Nanobody variants against a YdhG-like domain-containing protein

The target, a bacterial YdhG-like domain-containing protein: MNYQPSRNDIVNEYIDNLSADIAPLFIEVRACILDAAPDLNESIKWKDCLVYCTSKNHIQTVVGKGKISLIFFDGVALQDEHGLLEGDGKKARTMRIKSPDFNREALQDYVQQAVHK

The starting nanobody, numbered sequentially rather than by an antibody scheme: QVQLQESGGGLVQAGGSLRLSCTTSGFTYNTQPMSWFRQAPGEEREFVGEIGPFSGKTRYADSVKGRFTISRDNAKNTFYLQMNSLKTEDTAVYYCARGKYGGSFYDGPEDYDPWGQGTQVTVSS

Predicted starting complex, target first:
């Protein structure tokens, strides 16, 4: 749904330079996140990761081999009734997305919780 | 269904200029690269240039760099090919095409769908 260019031109260049194998999935995941939380800003950090933020960083996107990992920086604070958050670290939790039929309801729920603290 | 329609072709003298338009329909947002190709009689379709959907950055075949410019008007669902300093070897049918995938990639005609019907450009000496 939210397929508009980023307000950050560096992010727009990043998206346009993604490989054809991952770009469609990346764009769908981004649309889902921004639809759930339209106030998020976008930046490129750690060389090549899209990060969604307000005054704080909330979600880091990591592109892998045919999949996307979404790292919720304060993931331990999220209620995980969908069972899709992984990890045993101190704060971060990860949702792994490997096909276009990912659970959009779960992603939107996690995003909304993250930005509402 | 996505549809593309070229316009603006015609006859022009060498050294002249011409602007082609590609009007798009059948989608709300363009998330895929848009490209111009051309085909002279008896030749394969040749990549001319491409515009990235998010950044608006352009890239061009070496044969047209510095003479041709791609731009777009999202409000009109139209993208353009401005052709300056035209040469007789620019004579061809010009096609607009939409990349099948996201990302900025030129790899050949098989990576594009749909295609417009084409518009003839003839450059006379």
């Amino acid at each position: 749904m939210n397929y508009q260019p980023s307000r950050n031109d560096i992010v727009n260049e990043y998206i346009d330079n993604l490989s054809a194998d991952i770009a469609p999935l990346f764009i769908e995941v981004r649309a889902c996140i921004l639809d759930a939380a339209p106030d998020l800003n976008e930046s490129i950090k750690w060389k090549d990761c899209l990060v969604y933020c307000t005054s704080k960083n909330h979600i880091q996107t990591v592109v892998g081999k045919g999949k996307i990992s979404l790292i919720f920086f304060d993931g331990v604070a999220l209620q995980d009734e969908h069972g899709l958050l992984e990890g045993d670290g101190k704060k971060a939790r990860t949702m792994r997305i490997k096909s276009p039929d990912f659970n959009r309801e779960a992603l939107q729920d996690y995003v909304q919780q993250a930005v509402h603290k | 269904q996505v549809q593309l329609q070229e316009s603006g072709g015609g006859l022009v003298q060498a050294g002249g200029s011409l602007r082609l338009s590609c009007t798009t329909s059948g989608f709300t947002y363009n998330t895929q690269p848009m490209s111009w190709f051309r085909q002279a009689p008896g030749e394969e379709r040749e990549f001319v240039g491409e515009i990235g959907p998010f950044s608006g950055k352009t890239r061009y075949a070496d044969s047209v760099k510095g003479r041709f410019t791609i731009s777009r008007d999202n409000a009109k669902n139209t993208f353009y090919l401005q052709m300056n300093s035209l040469k007789t070897e620019d004579t061809a049918v010009y096609y607009c095409a939409r990349g099948k995938y996201g990302g900025s990639f030129y790899d050949g005609p098989e990576d594009y769908d749909p295609w417009g019907q084409g518009t003839q450009v003839t450059v006379s000496s």

All structures and binding effects described here are computed, not measured.

Trial 1. The edits P53G and F54L, both in CDR2, are strongly disfavored by the calculation, so the starting design remains the template, the best design so far. In it, the binder's Pro53 rests against target Asp16, while Phe54 nestles among target Pro5, Asn12, Ile15 and Ile27 and hydrogen-bonds through its backbone to Asp16. The variant has no reliable docking position. A looser loop, the lost aromatic ring or both could be responsible.

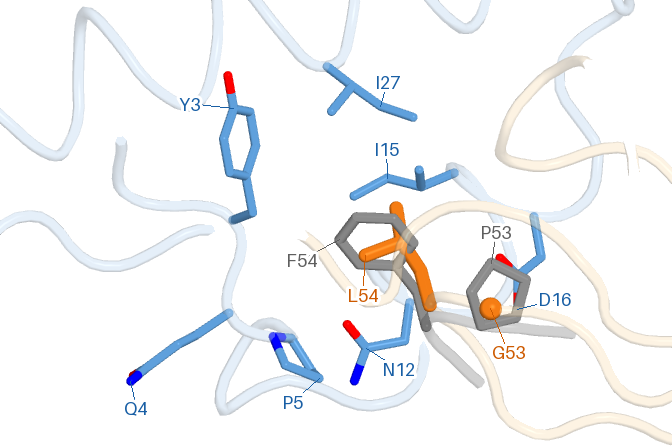
P53G and F54L overlaid on the template's pose near target Pro5, Ile15, Asp16 and Ile27, with old side chains gray, new ones orange and target residues blue. The close-ups each come from a single predicted structure, whose polar contacts are dashed; the text goes by what most predictions agree on, which may be fewer bonds.

Trial 2. At the same positions, P53N and F54H are heavily disfavored. Polar side chains replace the nonpolar rings that meet the target helix around Ile15 and Asp16, and the complex becomes uncertain. Burying polar groups there may be costly, though the edits cannot be judged separately.

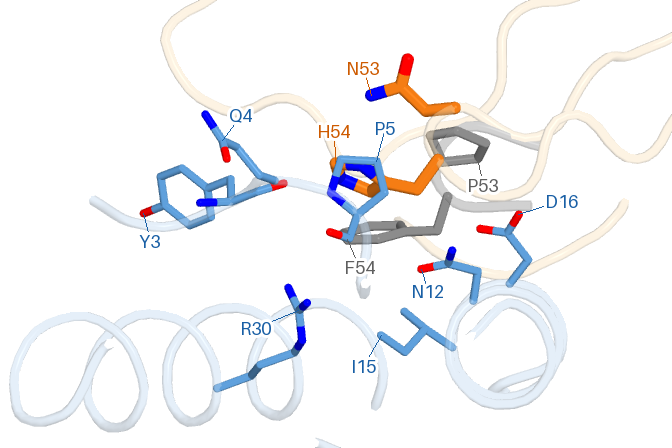
P53N and F54H on the template's pose, with target Pro5, Asn12, Ile15 and Asp16.

Trial 3. The calculation strongly disfavors T31R in CDR1 combined with G52A in CDR2. The template's Thr31 lies against target Tyr3 and Ile27, whereas Gly52 only grazes target Asp16. A long, charged arginine plausibly fits poorly in the threonine's hydrophobic surroundings, but there is no dependable model of the variant complex to confirm it.

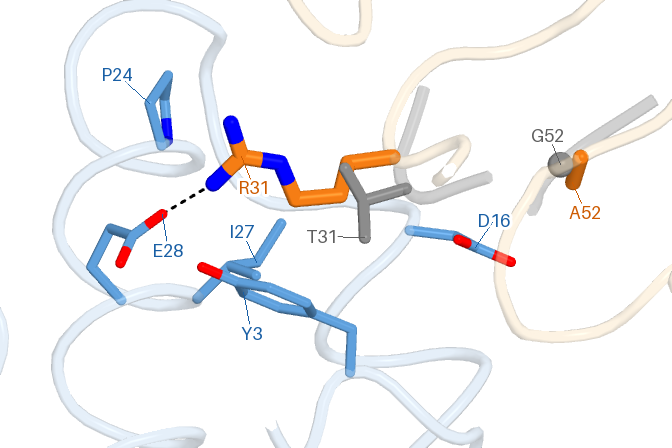
T31R and G52A with target Tyr3, Asp16, Pro24, Ile27 and Glu28.

Trial 4. G52A paired with G102H in CDR3 is favored by the calculation, and both edits enter the template. The binder's Gly102 only skims target Ala20, Ala23, Pro24 and Ile27. His102 instead sits against Ile15, Asp16 and Ala23 and hydrogen-bonds to the Ile15 backbone. The binder's Ala52 grazes Asp16 just as glycine does. A ring that fills space and satisfies a backbone group is an attractive explanation, although neither edit is tested alone. That Ala52 is acceptable here also points toward T31R as the trouble in trial 3.

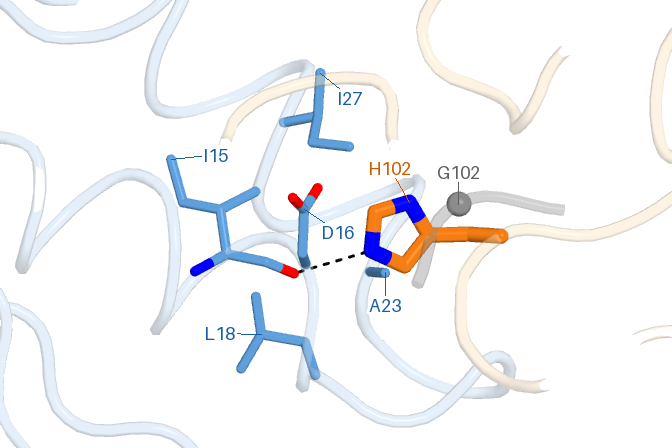
G102H with target Ile15, Asp16, Leu18, Ala23 and Ile27.

Trial 5. F54L on its own is strongly disfavored. With leucine in place of the ring that meets target Pro5, Asn12, Ile15 and Ile27, the nanobody cannot be placed reliably. Hydrophobicity alone seems insufficient, and the site probably needs the reach and flat face of phenylalanine.

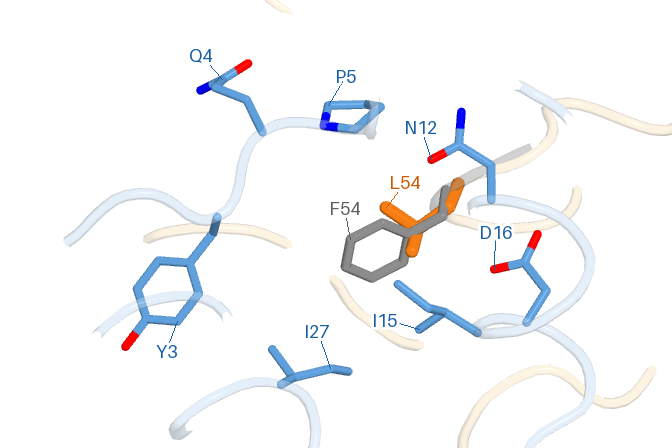
F54L with target Pro5, Asn12, Ile15 and Ile27.

Trial 6. K57H, in CDR2, is disfavored by a wide margin. The template's Lys57 lies along target Glu13 and forms a salt bridge with it, while the variant has no well-defined binding mode. Histidine is shorter and mostly uncharged at neutral pH, so loss of that ion pair is the likely cost.

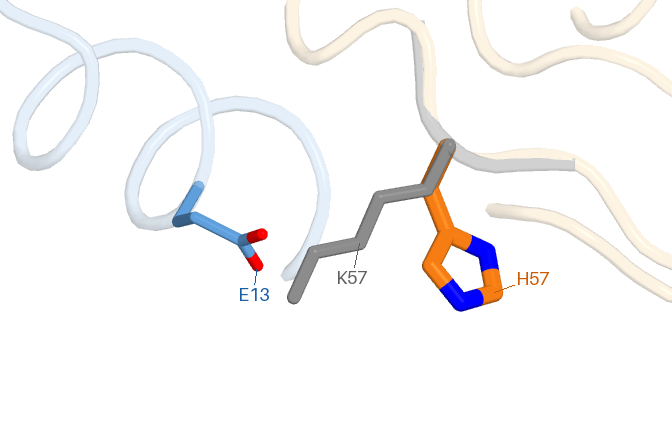
K57H on the template's pose, beside target Glu13.

Trial 7. Together, Y29F in CDR1 and F54Y are heavily disfavored. One edit removes a hydroxyl from a ring that contacts target Tyr3 and Pro5, and the other adds one to the ring beside target Ile15 and Ile27. A hydroxyl might be crowded or lack a partner in that largely nonpolar site, but with two edits and an uncertain complex, the cause stays open.

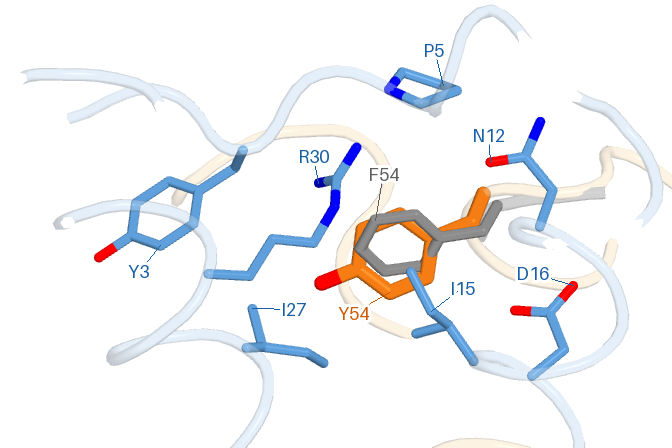
F54Y on the template's pose, with target Pro5, Ile15, Ile27 and Arg30.

Trial 8. Taken alone, F54H is strongly disfavored by the calculation. Histidine keeps a flat aromatic ring, yet no trustworthy interface replaces the one around the binder's Phe54. A smaller, more polar ring is presumably a poor match for target Ile15 and Ile27. Read alongside the leucine result, this suggests that both shape and nonpolar character matter.

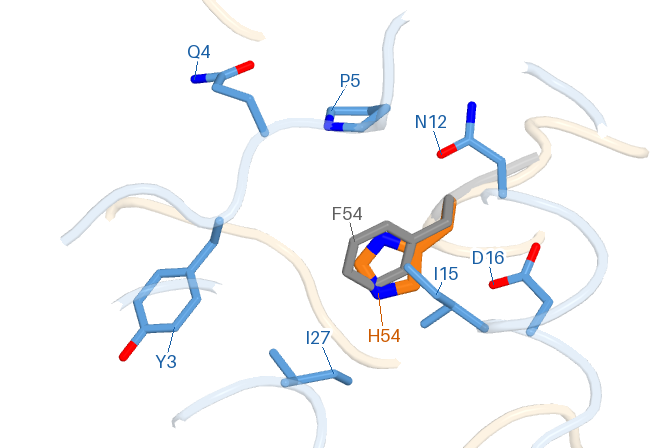
F54H on the template's pose, with target Pro5, Asn12, Ile15 and Ile27.

Trial 9. S104R, in CDR3, is favored and is carried forward in the template. Neither serine nor arginine makes a persistent contact with the target here, so the contacts do not explain the gain. An effect on loop conformation or long-range electrostatics is possible.

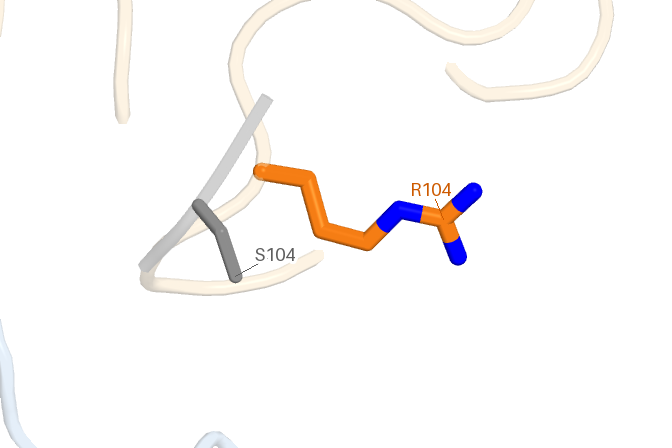
S104R, with no target residue near enough to be drawn.

Trial 10. With P53G as the only edit, the calculation strongly disfavors the variant. In the current template Pro53 just brushes target Pro5 and Asp16, and glycine keeps only the light touch on Asp16. So small a change in contact hardly accounts for so large a loss. More likely, proline restrains the CDR2 backbone and holds neighboring Phe54 in position, which flexible glycine would do poorly.

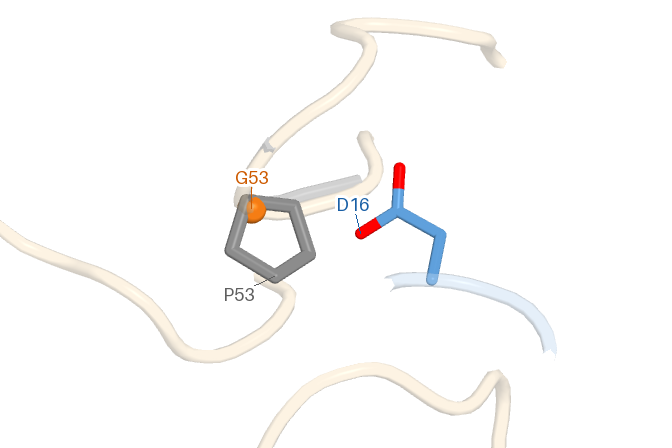
P53G beside target Asp16.

Trial 11. The combination of Y29F and F54I is heavily disfavored. The template sets Tyr29 against target Tyr3 and Phe54 against the patch around target Ile15, but the variant's placement is too doubtful to read contacts from. Branched, nonaromatic isoleucine may share leucine's shortcomings, though Y29F could also contribute.

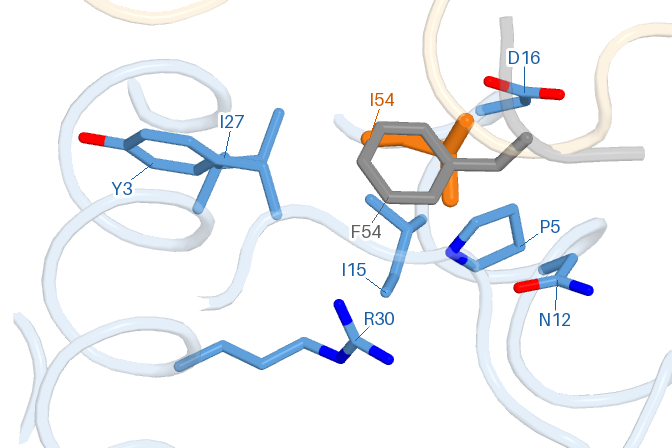
F54I with target Tyr3, Pro5, Ile15 and Ile27.

Trial 12. F54P and G56E, both in CDR2, are disfavored by a large margin, leaving no credible bound arrangement. Proline removes the aromatic ring and the backbone NH at a position whose backbone hydrogen-bonds to target Asp16. Glutamate adds a negative charge where the binder's Gly56 lightly touches that same aspartate. Either could disrupt the loop's fit.

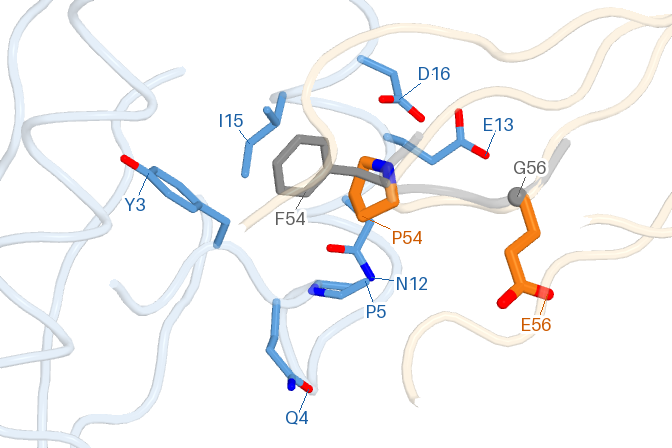
F54P and G56E on the template's pose, with target Asn12, Glu13, Ile15 and Asp16.

Trial 13. The calculation favors G99A with Y101R, both in CDR3, and the pair joins the template. The binder's Tyr101, which meets target Ala20 in the starting design, has no lasting contact by this stage. Arg101 lies against Ala20 and forms a salt bridge with target Asp21, while nearby His102 gains a hydrogen bond to the backbone of target Asp16. Binder position 99 makes no consistent contact before or after. The new ion pair is a plausible source of the gain, but Ala99 could also help by stiffening the loop.

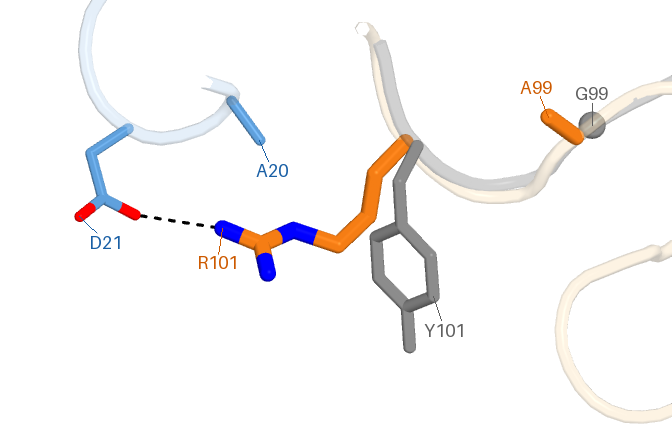
G99A and Y101R with target Ala20 and Asp21.

Trial 14. G56D, in CDR2, is strongly disfavored. The template's Gly56 grazes target Asp16, whereas the new aspartate holds no stable contact. Repulsion between carboxylates would fit both this result and trial 12, as would a turn that needs the backbone angles glycine allows.

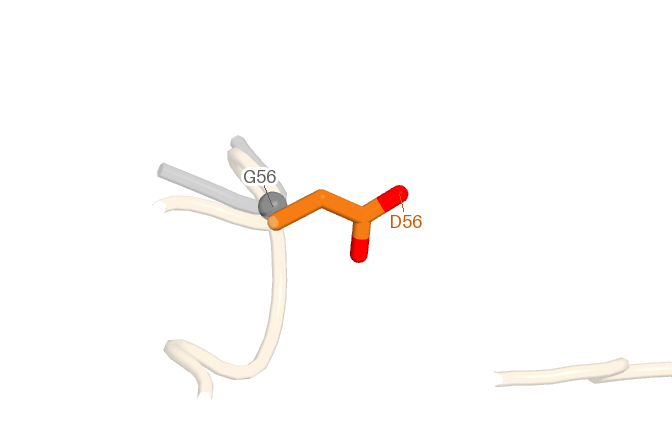
G56D, with no target residue near enough to be drawn.

Trial 15. S55G in CDR2 with Y106H in CDR3 is heavily disfavored by the calculation, and the template stands. Its Ser55 contacts target Asn12 and Glu13 and hydrogen-bonds to Asp16 through both backbone and side chain, while Tyr106 only skims target Ala20. The variant does not dock convincingly. Losing the serine hydroxyl is the more obvious suspect, although the trial does not isolate it.

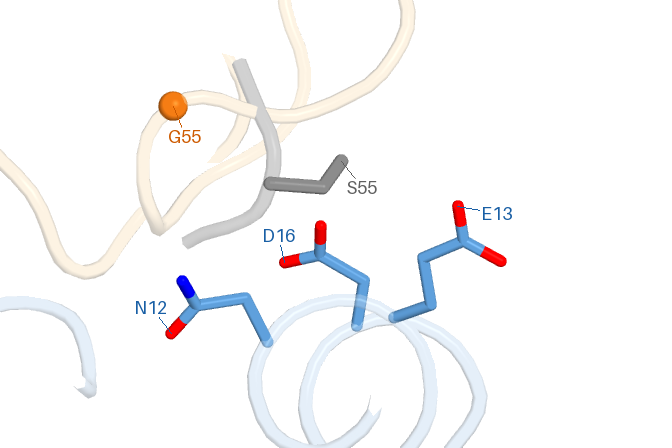
S55G on the template's pose, with target Asn12, Glu13 and Asp16.

The best design overall comes from trial 13 and carries G52A, G99A, Y101R, G102H and S104R. The calculation strongly favors it over the start, and its interface is predicted with confidence.

Its sequence: QVQLQESGGGLVQAGGSLRLSCTTSGFTYNTQPMSWFRQAPGEEREFVGEIAPFSGKTRYADSVKGRFTISRDNAKNTFYLQMNSLKTEDTAVYYCARAKRHGRFYDGPEDYDPWGQGTQVTVSS

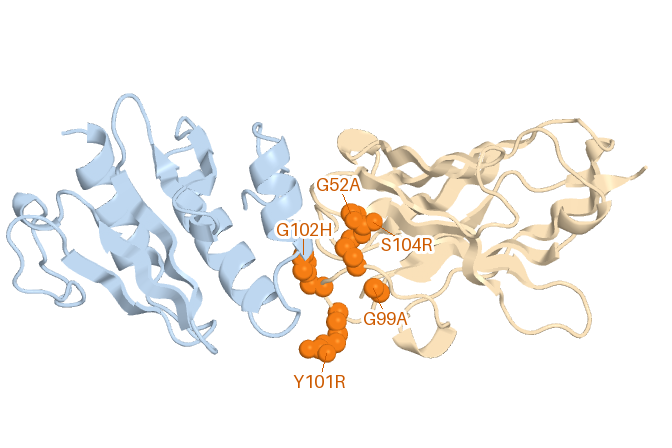
The whole final complex, with the target pale blue, the binder pale orange and the side chains that differ from the start as orange spheres.

Against this target, the predictions favor a CDR2 closely matched to the helix bearing Asn12, Glu13, Ile15 and Asp16. The binder's Phe54 supplies a large, flat, nonpolar ring for target Pro5, Ile15 and Ile27, with Pro53 apparently bracing it. Ser55 offers a small hydrogen-bonding side chain to target Asp16, and Lys57 a long, positive one to target Glu13. In CDR1, Tyr29 and Thr31 cover target Tyr3, with Tyr29 also hydrogen-bonding to target Gln4 and Thr31 reaching target Ile27, though neither position is edited alone.

CDR3 has more room for change. The favored design puts a hydrogen-bonding ring, His102, against the backbone of target Ile15 and Asp16, and a positive charge, Arg101, beside target Asp21. Each arrives with a companion alanine edit, so their individual worth is inferred, while Arg104 improves predicted binding without a lasting contact. The predictions argue against smaller or more polar residues at binder position 54, glycine at 53, an acid at 56 and histidine in place of Lys57, and, less certainly, against a bulky charged residue at 31 or loss of the hydroxyl at 55.